A helical surface that mixes charged side chains with aliphatic ones poses a double problem: a binder must cover the nonpolar groups while compensating any charges that it removes from water. The DUF465 domain-containing protein from Azospirillaceae presents such a surface, and the binder considered here is a nanobody.

The target sequence, which may be a single domain of the protein, is: MSDKLRHVVERFPDLEEMIKQHSADNRFFRSLCEDYGEAVEILRGWEASNSGRRSKRTAACRALIADLEQEILLELQSRIDGV

The starting nanobody is: EVQLVESGGGLVQPGGSLRLSCAASGRTLRHYLTAWYRQAPGKGRELVAGINFQGDTNYADSVKGRFTISRDNAKNTLYLQMNSLRPEDTAVYYCAAGLSVDFGDLLDPNNDRLYWGQGTLVTVSS

Predicted structure:
């Protein structure tokens, strides 16, 4: 469980408590955090690869990660606002 | 762990239409590269259509203009609209999903980052 949130917490360390609480309470947010962690691992895999498509893959994967990060922050802001 | 369940297969006459659905659970498909594959009797599994998280699509040449892939993020469901069906479209159709940004990964038969459904049979016959 905590390993699934590792990448999100490492990215937003000041939000660790809220990330853990919201992921426990909200399946949608938990899935989002897990997808973020997988996307980070995928990026690291492409960065290490010798594929001729490495540059394109890493650029597209960074776009996916940025989209996931914005959604994570919006979900956390929504939780703050709803309190 | 994504679970994918296909539906909508059946028997249809040549020239007819079917709409396949793939309901996902466990995770949202919104950020996934998702695809339909098919496997005809005695043949290998082939990519039919894919759609990435940005909405870009890729189609096999044999289905272009007849099939349309789409995704409804609110329902967490992938669709394949199949029009102008031909007997050679007869196959088991599989839904697949993975966190990938590259359609080339869909074409890699050894890609172990894809999740698969159980398949739905489409038969096109008079």
């Amino acid at each position: 469980m905590s390993d699934k949130l590792r990448h999100v917490v490492e990215r937003f360390p000041d939000l660790e408590e809220m990330i853990k609480q919201h992921s426990a309470d909200n399946r949608f947010f938990r899935s989002l955090c897990e997808d973020y962690g997988e996307a980070v691992e995928i990026l690291r895999g492409w960065e290490a690869s010798n594929s001729g498509r490495r540059s394109k893959r890493t650029a597209a994967c960074r776009a996916l990660i940025a989209d996931l990060e914005q959604e994570i922050l919006l979900e956390l802001q929504s939780r703050i606002d709803g309190v | 762990e994504v679970q994918l369940v296909e539906s909508g297969g059946g028997l249809v006459q040549p020239g007819g239409s079917l709409r396949l659905s793939c309901a996902a659970s466990g995770r949202t498909l919104r950020h996934y590269l998702t695809a339909w594959y098919r496997q005809a009797p005695g043949k290998g599994r082939e990519l039919v259509a894919g759609i990435n998280f940005q909405g870009d699509t890729n189609y096999a040449d044999s289905v272009k203009g007849r099939f349309t892939i789409s995704r409804d993020n609110a329902k967490n469901t992938l669709y394949l609209q199949m029009n102008s069906l031909r007997p050679e479209d007869t196959a088991v159709y599989y839904c697949a999903a993975g966190l990938s940004v590259d359609f080339g990964d869909l074409l890699d038969p050894n890609n172990d980052r894809l999740y698969w459904g159980q398949g739905t049979l489409v038969t096109v016959s008079s």

Residues are numbered sequentially along each chain, without an antibody numbering scheme. All structures and changes in binding described here are computational predictions, and none is an experimental observation. Each candidate is built on, and compared with, the best design so far, termed the working design.

The first candidate carries G98I, at a CDR3 glycine with no stable contact to the target. Predicted affinity increases, and the mutation enters the working design. The isoleucine makes no stable contact either, but the interface shifts around it: binder R113 gains a salt bridge to target E38 and CDR1 packs more extensively, while the bridges from binder D102 and D105 to target R53 and R57, respectively, disappear. The benefit is probably indirect, with a branched residue restricting the shape of the loop.

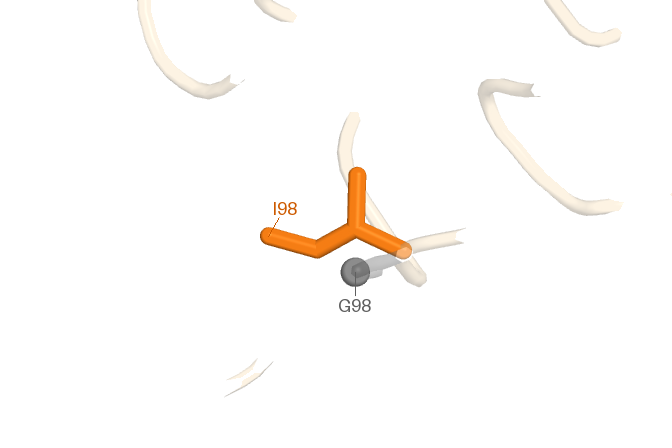
G98I is shown with the old side chain in gray and the new in orange; target residues, blue in other close-ups, are too distant to be drawn. The close-ups each come from a single predicted structure, whose polar contacts are dashed; the description keeps to bonds found in a majority of the models.

In CDR1, Y32F removes the hydroxyl from a tyrosine that lies against target D35 and hydrogen-bonds to it. The modelled interface deteriorates, so tyrosine stays. Phenylalanine only grazes D35, which suggests that the ring needs its hydrogen-bond donor to engage this carboxylate.

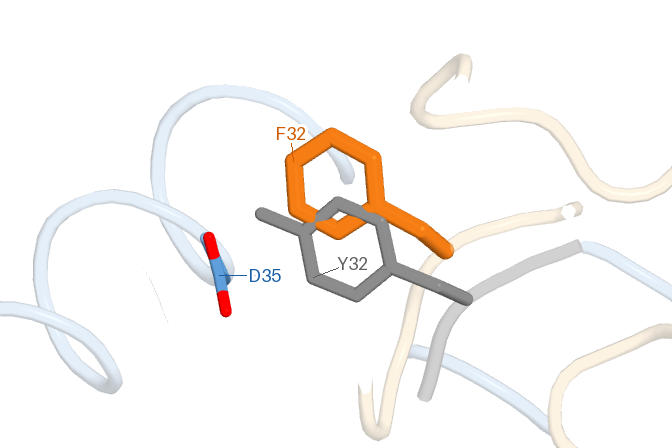
Y32F is shown beside target D35.

R27Q replaces a CDR1 arginine that rests on target S31 and D35 and forms salt bridges with E34 and D35. Predicted affinity is essentially unchanged, and the working design keeps arginine. Glutamine contacts target F28 and S31, hydrogen-bonding to the F28 backbone and to S31. These neutral interactions appear roughly to repay the lost ion pairs.

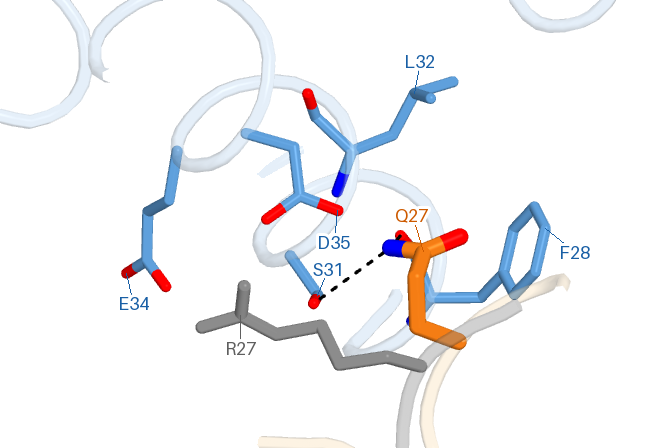
R27Q is shown with target F28, S31, L32, E34 and D35.

Y32V substitutes a short, branched side chain for the tyrosine bonded to target D35. This is expected to reduce affinity and is set aside. Valine has no lasting contact with the target, and binder R27 loses both its packing on target S31 and D35 and its bridge to E34. As with phenylalanine, the missing hydrogen bond is a likely cause.

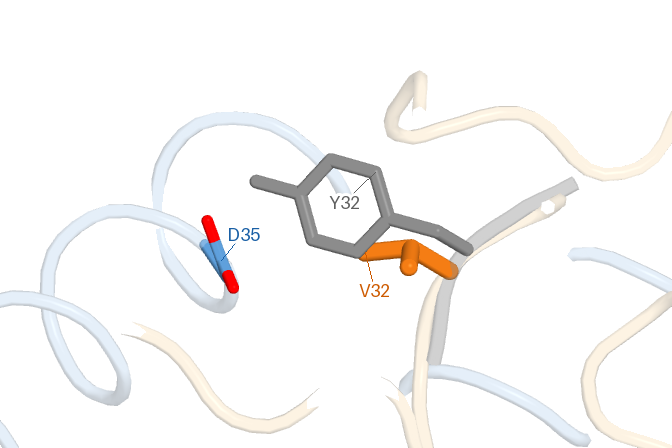
Y32V is shown beside target D35.

L99V shortens a CDR3 leucine that lies across target D35 and E38. Predicted affinity decreases, and leucine is retained. Valine still touches both residues, but binder Y32 no longer packs against D35, and new contacts from binder E1 and F53 do not make up the difference. Branching nearer the backbone may give a poorer fit to the helix.

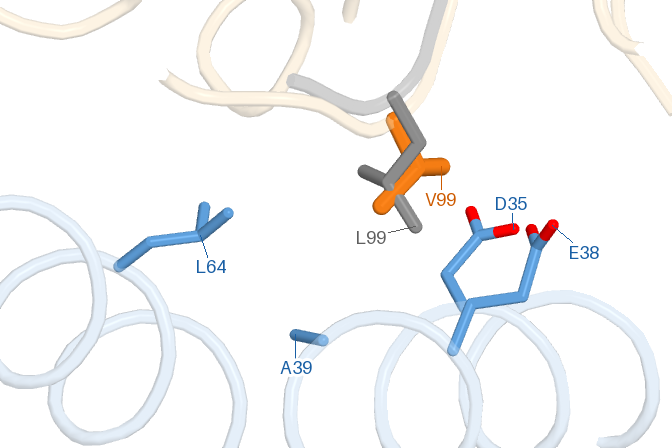
L99V is shown with target D35, E38, A39 and L64.

H31R alters a CDR1 histidine that contacts target L64, D67 and L68 and hydrogen-bonds to D67 and E71. The mutation is expected to enhance affinity and joins G98I in the working design. Arginine keeps contact with both leucines and forms salt bridges to both carboxylates, probably because it combines an aliphatic stem with a broad cationic tip. Nearby, binder F53 reaches target D67 and binder V101 shifts from target L64 to R57, while binder R27 loses its packing against target D35.

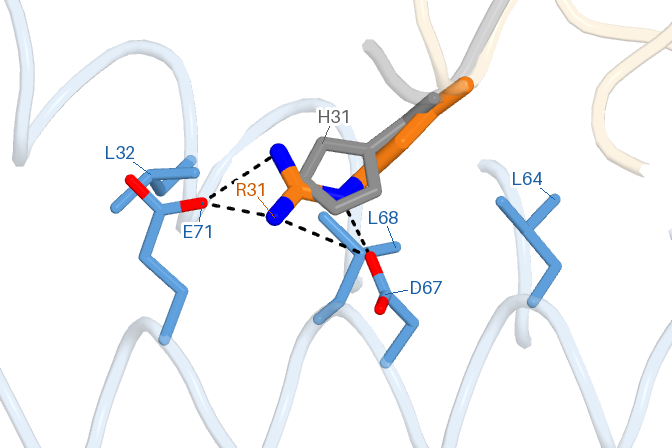
H31R is shown with target L32, L64, D67, L68 and E71.

L99N puts an amide in place of the leucine covering target D35 and E38. Predicted affinity decreases sharply, and the candidate is dropped. No reliable binding pose emerges, so new contacts cannot be assigned. Despite its acidic neighbours, the position may need a hydrocarbon to cover the nonpolar portions of the helix.

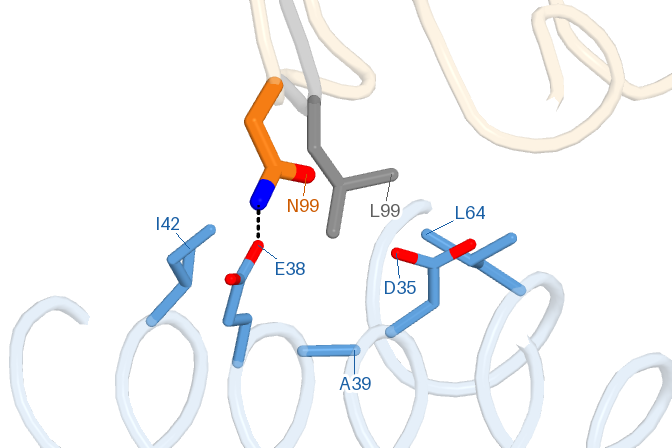
L99N is shown with target D35, E38, A39, I42 and L64.

V101E introduces a carboxylate where a CDR3 valine sits against target R57, A60 and C61. The modelled interface deteriorates severely, and valine remains. The nanobody can no longer be placed with confidence. One interpretation is that desolvating a charge beside alanine and cysteine costs more than pairing with R57 could return.

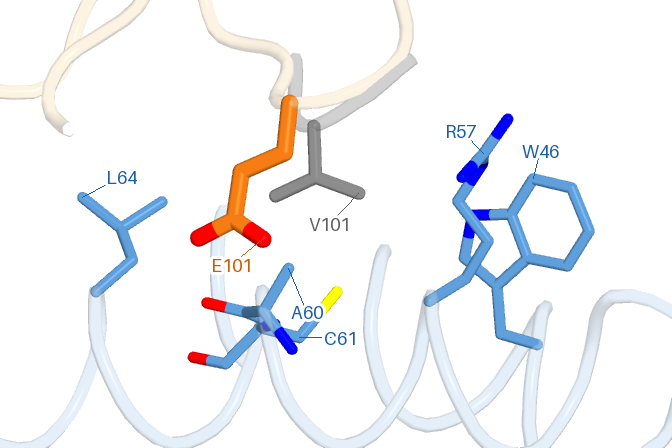
V101E is overlaid on the earlier design's pose, with target W46, R57, A60, C61 and L64.

G104S adds a small polar side chain at a CDR3 position that has no persistent target contact. Predicted affinity stays about level, and the mutation is not adopted. Serine also remains unengaged, consistent with a position that contributes little directly.

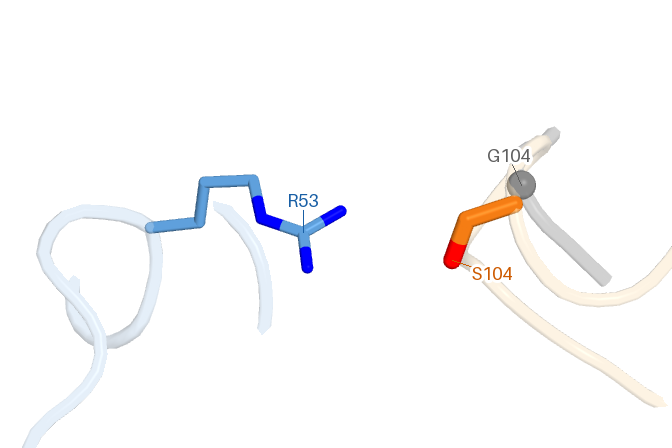
G104S is shown near target R53.

V101W places an indole at the valine's site against target R57, A60 and C61. It is expected to reduce affinity greatly and is rejected. The complex has no dependable pose, but the likeliest explanation is that tryptophan is too bulky for a space that valine fills.

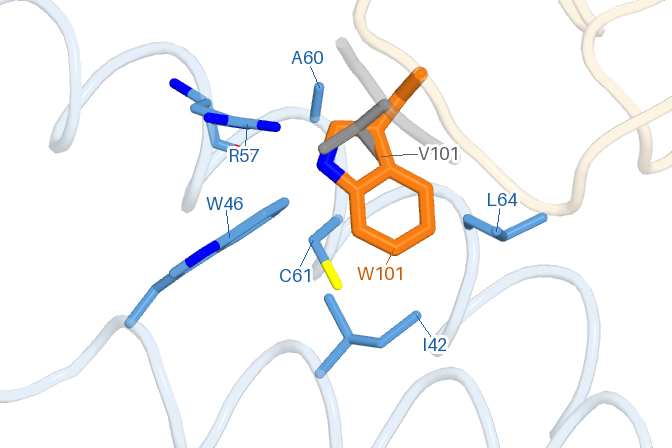
V101W is shown with target I42, W46, R57, A60, C61 and L64.

R31K exchanges one cation for another at the binder position that spans target L64 and L68 and pairs with D67 and E71. Predicted affinity decreases steeply, so arginine stays. Lysine retains all of these partners, and its own contacts therefore do not explain the loss. Elsewhere, binder F53, V101 and D102 lose packing against target D67, R57 and W46, respectively, although binder R30 gains a bridge to target E71 and V101 regains target L64. The flat guanidinium may support a geometry that an amine cannot.

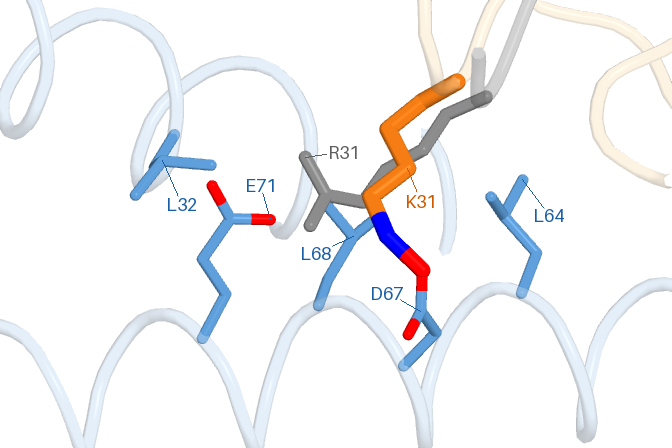
R31K is shown with target L32, L64, D67, L68 and E71.

R31V makes the same arginine, with its leucine contacts and salt bridges, short and nonpolar. The modelled interface deteriorates markedly, and the working design stands. Valine touches target L64 and D67 but reaches neither L68 nor E71, and the contacts that binder F53 and V101 acquired with arginine vanish. Both reach and charge appear to matter.

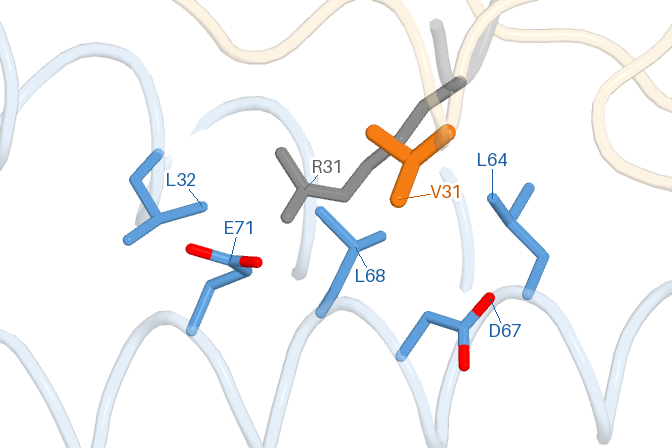
R31V is shown with target L32, L64, D67, L68 and E71.

R27Q now recurs in a design containing H31R, where binder R27 touches target S31 and bridges to E34 and D35. Predicted affinity increases, and the mutation is carried forward. Glutamine again hydrogen-bonds to target S31 and the F28 backbone, and its packing now extends from these residues to L32. Binder E1 gains a backbone hydrogen bond to target S31, while binder Y32 loses packing against target D35. Because the same mutation was neutral before H31R, its value seems to depend on context, perhaps because binder R27 had already lost some of its packing.

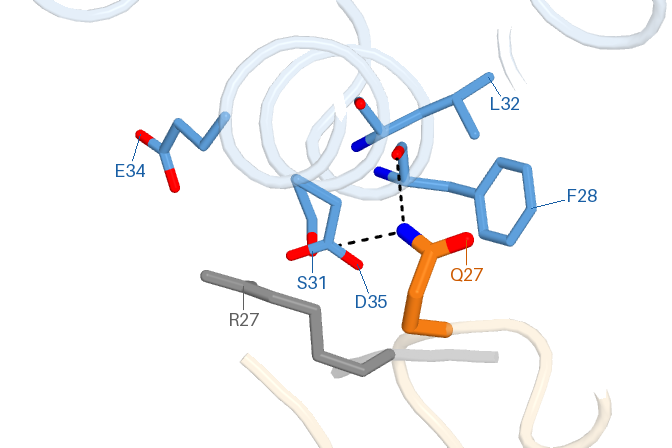
R27Q is shown among target F28, S31, L32, E34 and D35.

L99Y puts a phenol in place of the leucine, which now contacts target L64 as well as D35 and E38. Predicted affinity decreases by a wide margin, and leucine is kept. No trustworthy pose is obtained; the rigid ring plausibly cannot fit where leucine does.

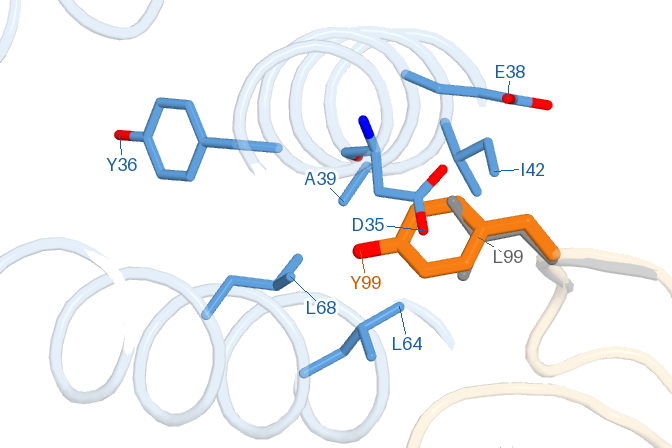
L99Y is overlaid on the earlier design's pose, with target residues including D35, E38, A39 and L64.

V101W is applied to the updated working design, whose valine still meets target R57, A60 and C61. The modelled interface again deteriorates severely, and the candidate is discarded. Its binding mode is once more unresolved, suggesting a size limit that the change in CDR1 does not relieve.

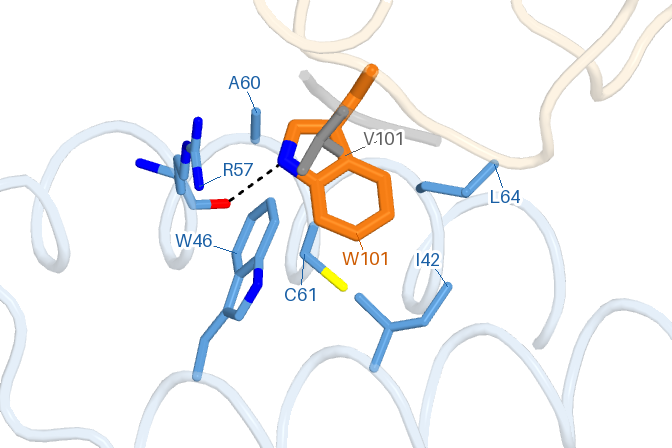
V101W is shown among target I42, W46, R57, A60, C61 and L64.

T34S removes a methyl group from a CDR1 threonine that makes no sustained contact with the target. The mutation is expected to leave affinity much as it was, and threonine is retained. Serine makes no such contact either, so the methyl probably matters little to the interface.

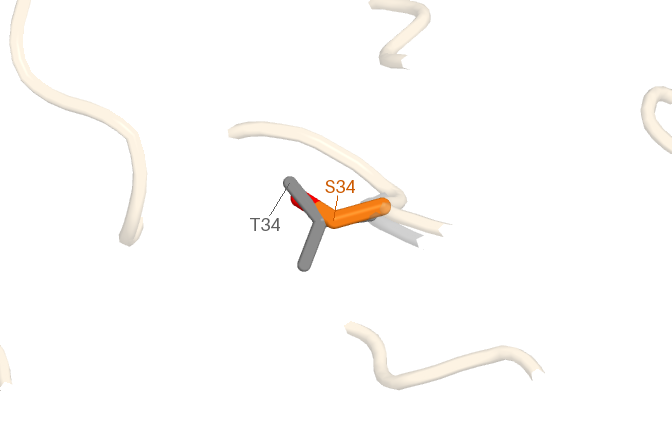
T34S is shown with no target residue near enough to be drawn.

The best design overall is R27Q/H31R/G98I, which has a confidently modelled interface and a predicted affinity far above that of the starting nanobody.

Its sequence is: EVQLVESGGGLVQPGGSLRLSCAASGQTLRRYLTAWYRQAPGKGRELVAGINFQGDTNYADSVKGRFTISRDNAKNTLYLQMNSLRPEDTAVYYCAAILSVDFGDLLDPNNDRLYWGQGTLVTVSS

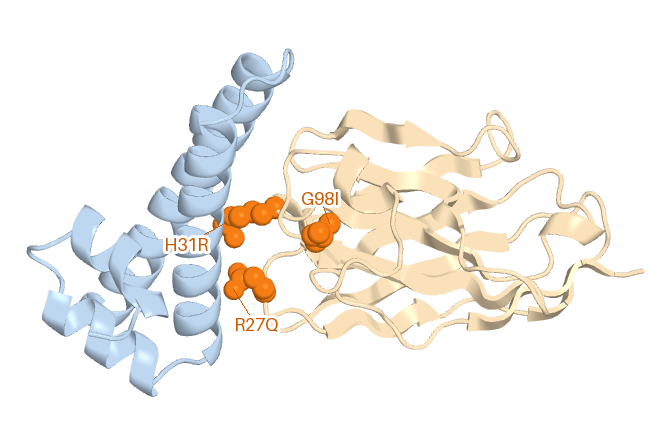
The final complex is shown with the target in pale blue, the binder in pale orange and the mutated side chains as orange spheres.

The predictions favor a binder whose CDR1 matches the target's polar groups closely. Position 31 does best with arginine, which covers target L64 and L68 while pairing with D67 and E71; histidine is less effective, and lysine and valine fall far short. Position 32 prefers tyrosine, with its hydroxyl directed at target D35. Once binder R31 is present, position 27 prefers glutamine, which engages target F28, S31 and L32.

In CDR3, the predictions favor aliphatic side chains of modest size: leucine at 99 against target D35, E38 and L64, valine at 101 against target R57, A60 and C61, and isoleucine at 98, apparently as support for the loop. Salt bridges from binder E1, R30, D102 and R113 to target R27, D67, R57 and E38, respectively, complete the modelled interface together with the packing of binder F53, although no mutation tests these positions. The changes to avoid are polar or large aromatic residues at binder positions 99 and 101, shortening of L99, loss of the Y32 hydroxyl, and replacement of R31, even by another cation.